Shaping an antibody against an HPt domain-containing protein

The target was an HPt domain-containing protein from the Bacteria candidate phyla: MNDQALVLDMKDLLRNAGDDRELLDELADTFVEEVPGWIGRLRAAVSSGDTGETFSVAHSLNGAVAFFKAAAVQRAAAELEAMGLAARLDGAPERLDRLEAHLRELVEVLRAAPWRR

The starting binder was an antibody Fv, numbered sequentially along each chain: VH: EVQLQESGPSLVKPSQTLSLTCSVTGDSVTSNAWSWIRKFPGNKLEYMGYIFPRGRTLYHPSLKSRISITRDTSKNQYYLQLNSVTTEDTATYYCASFAGDVWGAGTTVTVSS VL: DIVLTQSPATLSVTPGDSVSLSCRASQSVNNNLHWYQQKSHESPRLLIKYASTLNSGIPSRFSGSGSGTDFTLSINSVETEDFGMYFCQQIDDQPSTFGGGTKLEIK

Computed backbone of the complex, before any changes:
């Protein structure tokens, strides 16, 4: 039941990128570049009770991470997305803390990934 | 609001090249990943390929030898080129966002002598 | 390629009925499955993403469930505007693939 293990199947990711290491690098670099902005916007939205912005940012993040199949990040983003959609943010700060932790771990994994030059 | 609109010929002869245009409004063609999808007679949908924000592409393996997806950032458009078409390429062609939340209206292309 | 099998091929119902549409994958796709509606002369419309997340603007009578290989789209109290084709799509493995569709029609 614990989904804290961050495991990326590197062979699967490369195959899903058509064995194009440069494409996979581009996707990883773009994602890593966006993470600080997503965290900042989500933190501000959750703090101010902005359910629409919470939904919008979580939705964008969840779409962007889908290619990497990082299950923990996907689940944490989907939870915030659903909370924003339902306009109920009870517990959102704790969910955001978990998402941020998973994102930092994913960023480290992507920067160190063996397919990168 | 993002909108997509396909344009191009409705009839193409076998062995010719099918060329379609997707016009993007409400977003920059470089701000998202975009796709071409087609729907064959009989309701079979097939993803053909994608173009990513920095211009790299990913193609369906079965089309890789004859497909090209490109873009023109000054016109905010992206393009499908499918070489050496046969009657089996007859389909409705859609442009869509990578996430699948925005689709063009579709354009029907018949490949016939 | 991952094959998605949708059943039934056609489902005839009266407005107000509640229905379930099935999508089965030839191998696990985890939660990487989307549902689309396509009405006559329209483009596909994303209903459900990642098996169970309702897309923005989609009525709450639509819901999705399942994971792995077996997925269900449920419509609680079908409305006349819901008649049309429904497709599932897997985004777990390239090439992304679609099911053959279920036609929802008035009885």
């Amino acid at each position: 039941m614990n989904d804290q293990a961050l495991v990326l199947d590197m062979k699967d990711l490369l195959r899903n990128a058509g064995d194009d290491r440069e494409l996979l690098d581009e996707l990883a670099d773009t994602f890593v570049e966006e993470v600080p902005g997503w965290i900042g916007r989500l933190r501000a939205a959750v703090s101010s009770g902005d359910t629409g912005e919470t939904f919008s940012v979580a939705h964008s993040l969840n779409g962007a991470v889908a290619f990497f199949k990082a299950a923990a990040v996907q689940r944490a983003a989907a939870e915030l997305e659903a909370m924003g959609l339902a306009a109920r943010l009870d517990g959102a700060p704790e969910r955001l803390d978990r998402l941020e932790a998973h994102l930092r771990e994913l960023v480290e994994v992507l920067r160190a990934a063996p397919w990168r030059r | 609001e993002v909108q997509l609109q396909e344009s191009g010929p409705s009839l193409v002869k076998p062995s010719q090249t099918l060329s379609l245009t997707c016009s993007v409004t409400g977003d920059s063609v470089t701000s998202n990943a975009w796709s071409w999808i087609r729907k064959f007679p009989g309701n079979k949908l097939e993803y053909m390929g994608y173009i990513f924000p920095r211009g790299r592409t990913l193609y369906h393996p079965s089309l890789k030898s004859r497909i090209s997806i490109t873009r023109d950032t000054s016109k905010n458009q992206y393009y499908l080129q499918l070489n050496s078409v046969t009657t089996e390429d007859t389909a409705t062609y859609y442009c869509a966002s990578f996430a699948g939340d925005v689709w063009g209206a579709g354009t029907t292309v018949t490949v016939s002598s | 390629d991952i094959v998605l099998t949708q059943s039934p091929a056609t489902l005839s119902v009266t407005p107000g009925d509640s229905v379930s549409l099935s999508c089965r994958a030839s191998q696990s796709v985890n939660n990487n499955l989307h549902w689309y509606q396509q009405k006559s002369h329209e483009s596909p419309r994303l209903l459900i993403k990642y098996a169970s997340t309702l897309n923005s603007g989609i009525p709450s009578r639509f819901s999705g469930s399942g994971s792995g290989t077996d997925f269900t789209l449920s419509i609680n109290s079908v409305e006349t505007e819901d008649f049309g084709m429904y497709f599932c799509q897997q985004i777990d493995d390239q090439p992304s693939t679609f099911g053959g569709g279920t036609k929802l029609e008035i009885k």

The site was mostly helical. On the target, the heavy chain met Leu23 and Leu27 amid the acidic Asp20, Glu22, Glu26 and Glu33. The light chain reached Arg15, Asn16 and Lys69, and a stretch running from Phe55 through His59 and Asn62 to Ala66. All structures and outcomes here were predicted rather than measured, and real binding may differ.

We began with heavy-chain Arg54Ser. The arginine lay against target Glu26, hydrogen-bonded to it through the backbone, and formed a salt bridge with Glu33. In simulations, the variant was predicted to bind far less favorably than the starting design. It could not be placed reliably on the target, perhaps because serine lacks both the reach and the charge to pair with Glu33.

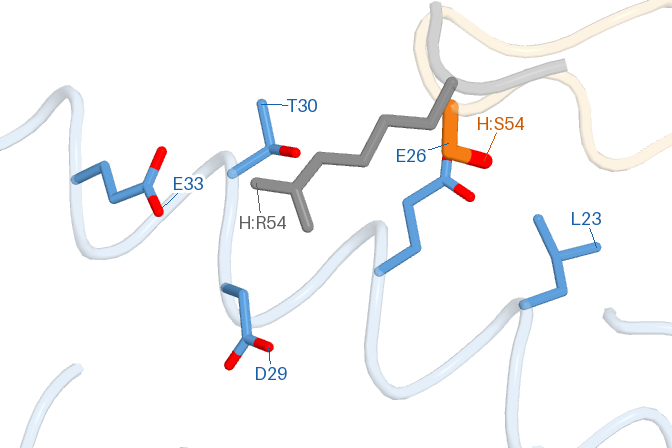
Heavy-chain Arg54Ser overlaid on the earlier pose near target Glu26 and Glu33, with the old side chain gray, the new one orange and target residues blue. Here and below, any dashes link polar atoms that lie close in one sampled model; a bond that most other predictions lack is treated as absent in the text.

Round two combined heavy-chain Phe52Leu and Arg54Asn. The phenylalanine rested on target Leu23 and Leu27, close to the arginine's glutamate partners. With these substitutions, binding was expected to be much poorer. Again no dependable pose emerged. An aromatic ring and a positive charge had gone together, so neither could be blamed alone.

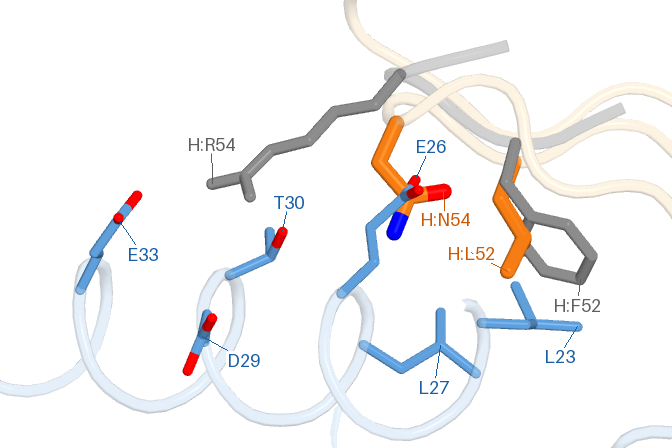
Heavy-chain Phe52Leu and Arg54Asn overlaid on the earlier pose, near target Leu23, Glu26, Leu27 and Glu33.

Next came heavy-chain Gly55Tyr, at a CDR-H2 glycine that only grazed target Glu26. The predicted outcome was a loss of binding. Tyrosine made no more of that contact, although light-chain Thr53 picked up target Glu81. The contacts did not explain the loss; possibly the loop needed glycine's backbone freedom.

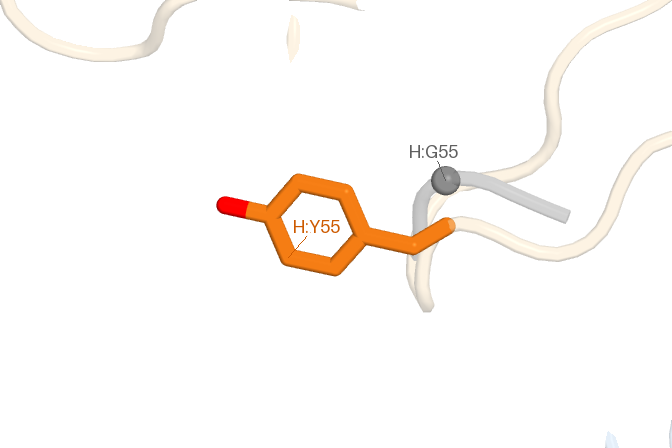
Heavy-chain Gly55Tyr, with no target residue close enough to be drawn.

Round four tried light-chain Leu54Ile, where the leucine just brushed target Leu85. As modelled, this left the antibody binding about as tightly. Isoleucine was equally peripheral, as expected for a swap between similar side chains, and the starting design remained the current lead.

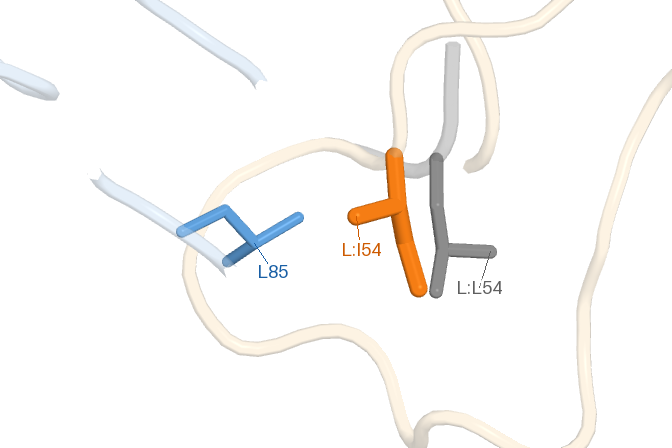
Light-chain Leu54Ile beside target Leu85.

Round five paired light-chain Ser56Ala with Ile91Thr. The serine sat against target Phe55, while the isoleucine had no lasting target contact. Think of this pair as a predicted upgrade; it became the current lead. Alanine stayed against Phe55, and threonine made no persistent contact. A small nonpolar group may suit that aromatic ring better than a hydroxyl, but the two effects were not separated.

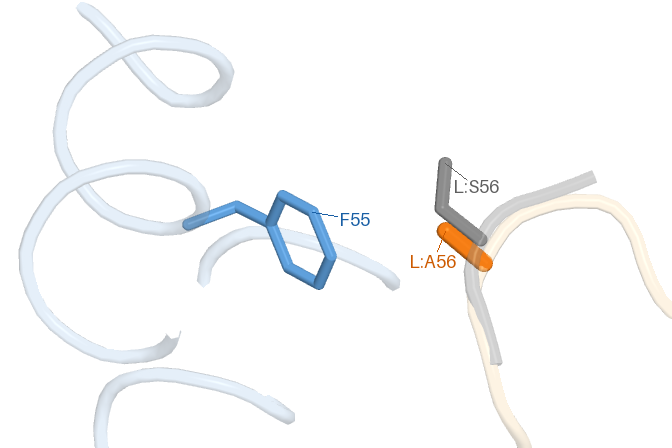
Light-chain Ser56Ala beside target Phe55.

We then came to light-chain Gln94His. The glutamine leaned on target Asn16 and made a backbone hydrogen bond to it. Here the computed verdict was favorable, and the substitution was carried forward. Histidine kept both interactions. Elsewhere, heavy-chain Arg56 gained a salt bridge with target Glu26, heavy-chain Arg54 lost its backbone bond to that residue, and light-chain Asp92 came near the like-charged target Asp12. The ring may have fitted Asn16 better, though these mixed shifts gave no clear explanation.

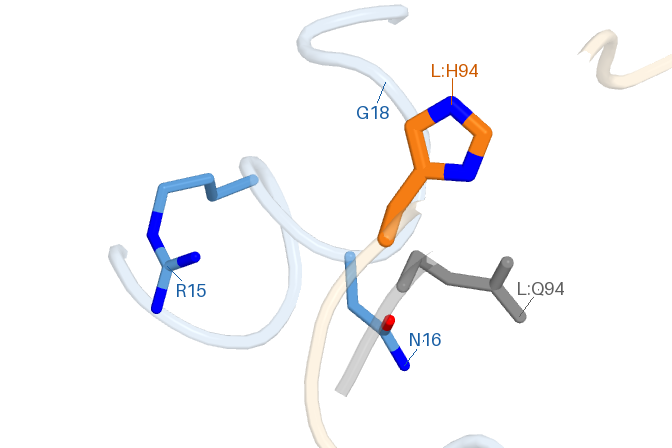
Light-chain Gln94His with target Arg15, Asn16 and Gly18.

Round seven made light-chain Ala56Leu and Thr91Asn. In the current lead, the alanine touched target Phe55 and Leu85, and the threonine skimmed Asn16. This variant was predicted to bind less favorably than the current lead. Leucine kept Phe55 but lost Leu85, asparagine remained marginal, and heavy-chain Arg56 lost its salt bridge with target Glu26. Leucine may have been too bulky, but either substitution could have been responsible.

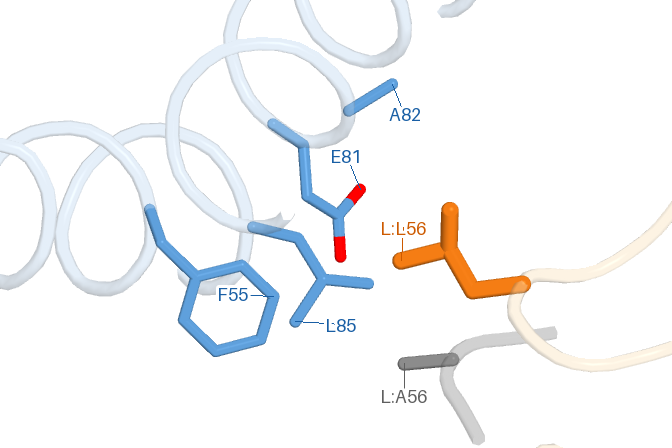
Light-chain Ala56Leu near target Phe55 and Leu85.

Round eight took heavy-chain Phe52Leu by itself, replacing the ring over target Leu23 and Leu27. With this change, binding was expected to be much poorer. Leucine still reached both and added target Glu26, while heavy-chain Arg54 regained its backbone bond to Glu26 and heavy-chain Arg56 let go of it. Merely touching the leucines seemed insufficient; a broad, flat ring probably covered them better.

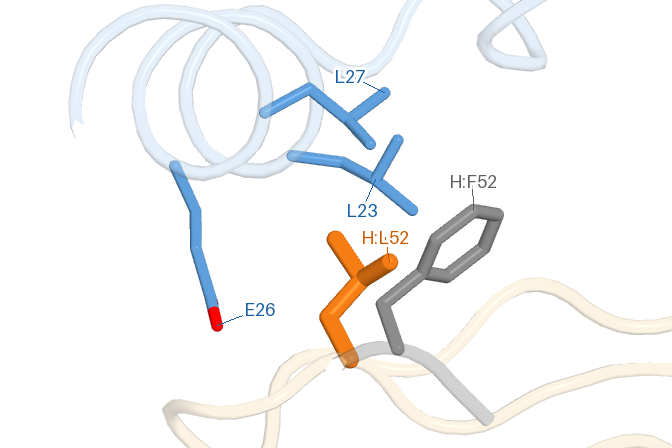
Heavy-chain Phe52Leu with target Leu23, Glu26 and Leu27.

Round nine applied heavy-chain Arg54Ser to the current lead, whose arginine lay along target Glu26 and paired with Glu33. The modelled outcome was a large loss of binding. This time serine could be seen hydrogen-bonding to Glu26, but the salt bridge was gone. A short neutral contact was apparently no replacement for it.

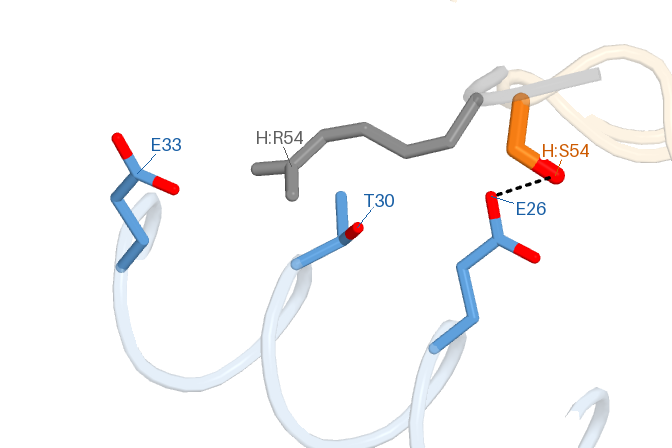
Heavy-chain Arg54Ser with target Glu26, Thr30 and Glu33.

Round ten turned to light-chain Thr53Gln, at a CDR-L2 position with no consistent target contact. This was predicted to leave the antibody binding more tightly, and it became the current lead. Glutamine hydrogen-bonded to target Asn62, and light-chain Tyr50 settled against target Gln74, although heavy-chain Arg56 drew away from target Glu26. The longer amide side chain likely bridged a gap that threonine could not.

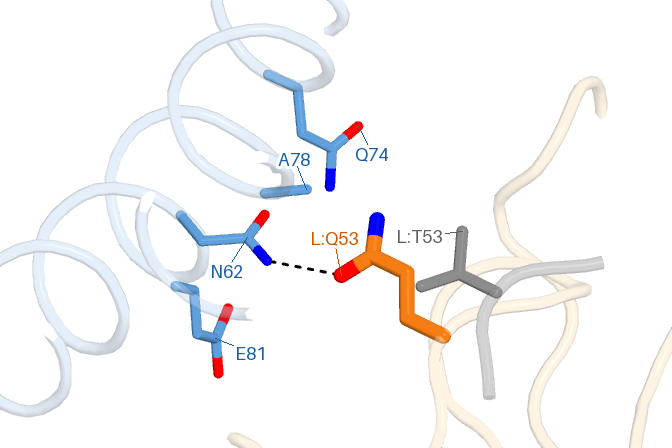
Light-chain Thr53Gln with target Asn62, Gln74, Ala78 and Glu81.

Then came heavy-chain Arg54Lys. By now the arginine hydrogen-bonded to target Thr30, besides contacting Glu26 and pairing with Glu33. We can think of this substitution as neutral for predicted binding, and it was not kept. Lysine gave up Thr30 but preserved the other interactions. Set beside serine, this suggested that length and positive charge were what counted.

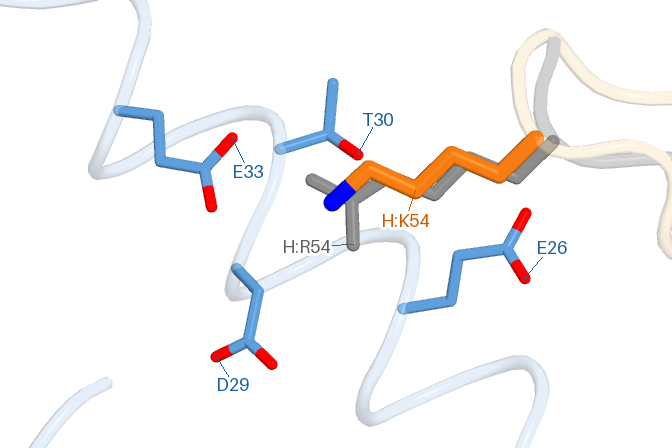
Heavy-chain Arg54Lys with target Glu26, Thr30 and Glu33.

Round twelve was heavy-chain Thr57His, where threonine had only glancing contact with target Asp20 and Leu23. The computed verdict was neutral, so the current lead stood. Histidine stayed just as distant, while heavy-chain Arg56 regained contact with target Glu26. This position probably lay too far out to matter much.

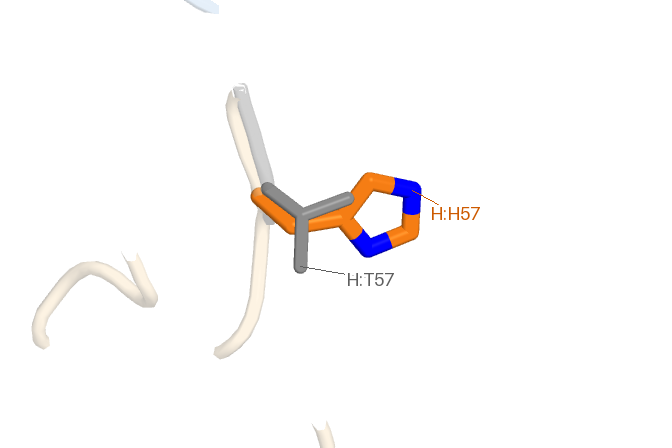
Heavy-chain Thr57His, with no target residue near enough to be shown.

Round thirteen made light-chain Tyr50Asp, replacing a ring that lay against target Ala66 and Gln74. In simulations, this variant was predicted to bind far less favorably than the current lead. Aspartate hydrogen-bonded to Gln74 but left Ala66, and light-chain Lys49 lost its hydrogen bond to target His59. New heavy-chain contacts with target Glu26, Thr30 and Phe67 did not compensate. A small charged group was probably a poor cover for this uncharged patch.

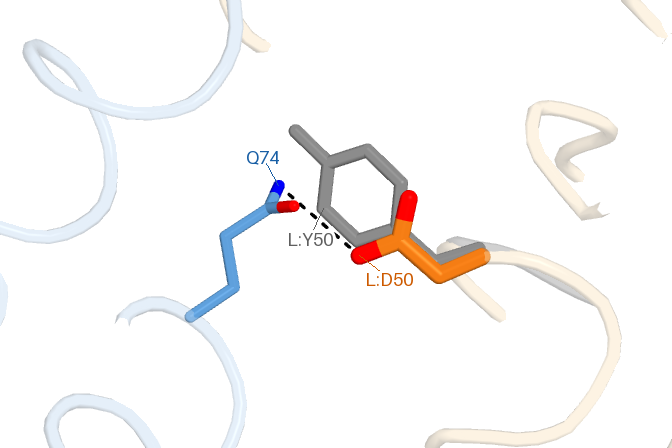
Light-chain Tyr50Asp near target Gln74, with the old binder overlaid on the new pose.

Round fourteen joined heavy-chain Phe52Gln and Arg56Ser. The phenylalanine covered target Leu23 and Leu27; the arginine lay across Leu23 and formed salt bridges with Asp20 and Glu22. With both replaced, binding was expected to be far poorer. No trustworthy pose was found. Losing nonpolar cover and charge pairing together was a plausible cause, though the arginine's share remained unknown.

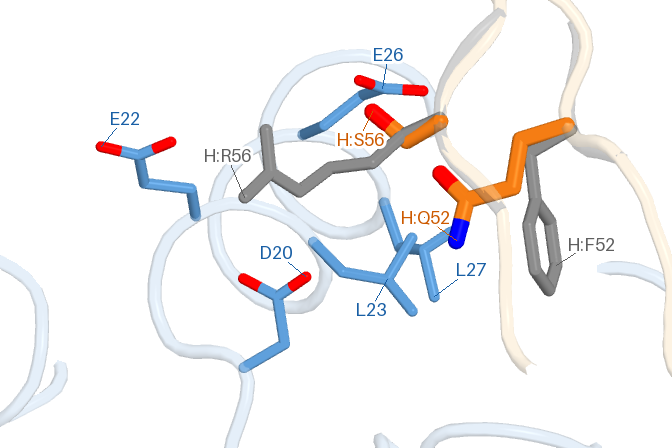
Heavy-chain Phe52Gln and Arg56Ser overlaid on the earlier pose, near target Asp20, Glu22, Leu23 and Leu27.

Next was heavy-chain Leu58Met, at a leucine nestled against target Ala17 and Leu23. The predicted outcome was no real change, and leucine was retained. Methionine held the same partners, presumably because it is flexible and similar in size. In the light chain, Thr91 gained a backbone hydrogen bond to target Asn16 and Asp93 lay against target Arg15, without evident benefit.

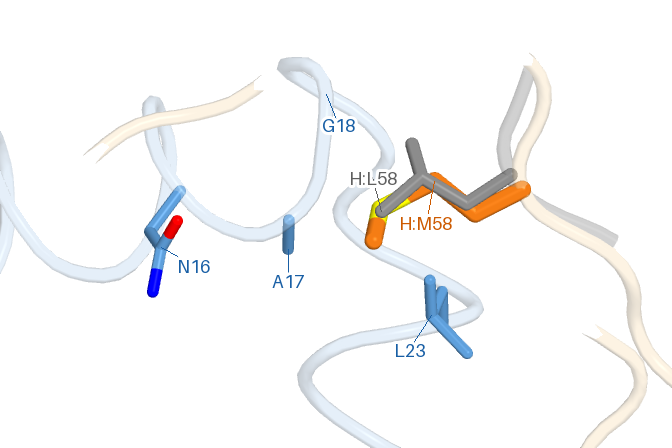
Heavy-chain Leu58Met with target Asn16, Ala17, Gly18 and Leu23.

Round sixteen tried heavy-chain Leu58Trp at that same contact with target Ala17 and Leu23. This was predicted to leave the antibody binding much less tightly. The complex could not be modelled with confidence. Since methionine had been tolerated, the large, rigid indole likely overfilled the space.

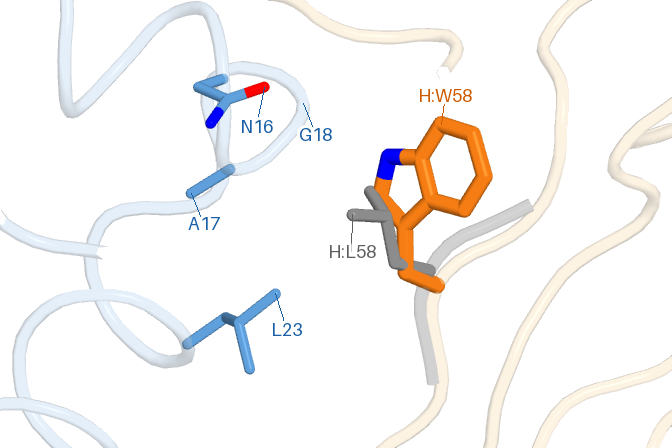
Heavy-chain Leu58Trp overlaid on the earlier pose, near target Ala17 and Leu23.

Round seventeen combined light-chain Asp93Phe and His94Tyr. The aspartate formed a salt bridge with target Arg15 while sitting near the like-charged Asp12, and the histidine engaged Asn16. Think of this pair as a large predicted downgrade. Phenylalanine lay against Arg15 without charge pairing, while tyrosine kept the Asn16 interactions and added Gly18. Heavy-chain Arg56 traded target Asp20 for Glu26, and light-chain Tyr50 and Gln53 lost target Ala66 and Asn62, respectively. The missing Arg15 salt bridge or the added bulk may have unsettled the interface, but neither substitution was tested alone.

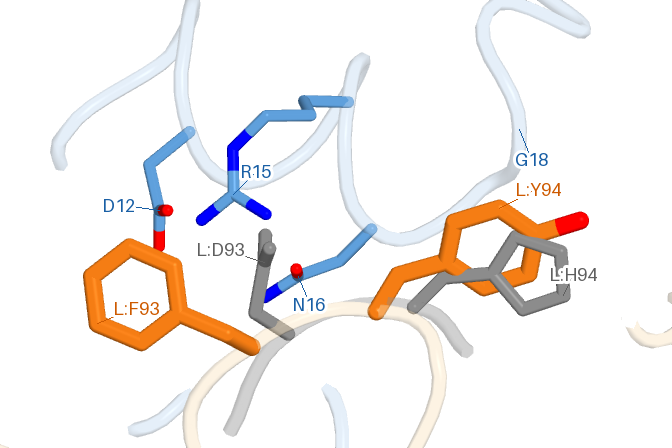
Light-chain Asp93Phe and His94Tyr with target Asp12, Arg15, Asn16 and Gly18.

The best design overall was therefore the one from round ten, carrying light-chain Thr53Gln, Ser56Ala, Ile91Thr and Gln94His. It was predicted to bind far better than the starting design, with a confidently modelled interface.

Its sequence was: VH: EVQLQESGPSLVKPSQTLSLTCSVTGDSVTSNAWSWIRKFPGNKLEYMGYIFPRGRTLYHPSLKSRISITRDTSKNQYYLQLNSVTTEDTATYYCASFAGDVWGAGTTVTVSS VL: DIVLTQSPATLSVTPGDSVSLSCRASQSVNNNLHWYQQKSHESPRLLIKYASQLNAGIPSRFSGSGSGTDFTLSINSVETEDFGMYFCQQTDDHPSTFGGGTKLEIK

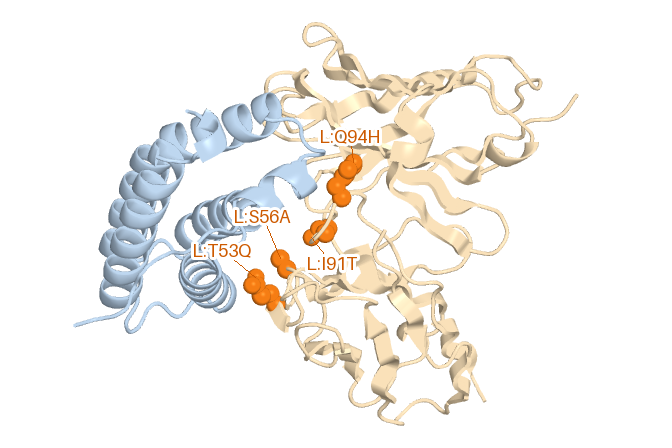
The final complex, with the target pale blue, the binder pale orange and the side chains that differ from the start as orange spheres.

So what did this target want? In the heavy chain, the predictions favored phenylalanine at 52 over target Leu23 and Leu27, and a long positive side chain, arginine or lysine, at 54 to reach target Glu33. They favored keeping glycine at 55 and a medium-sized nonpolar residue at 58. Heavy-chain Arg56 paired with target Asp20 and Glu22, though it was never changed alone.

In the light chain, they favored tyrosine at 50 against target Ala66 and Gln74, glutamine at 53 to reach target Asn62, and histidine at 94 against target Asn16. Alanine at 56, threonine at 91 and aspartate at 93 were supported only by paired substitutions. Light-chain Lys49 and Asp92, never varied, supplied salt bridges to target Glu81 and Lys69.

The predictions argued against shrinking the aromatic residues at heavy-chain 52 and light-chain 50, removing the charge at heavy-chain 54, or putting large rings at heavy-chain 55 and 58. They favored keeping the heavy-chain contacts intact while refining the fit of the light chain.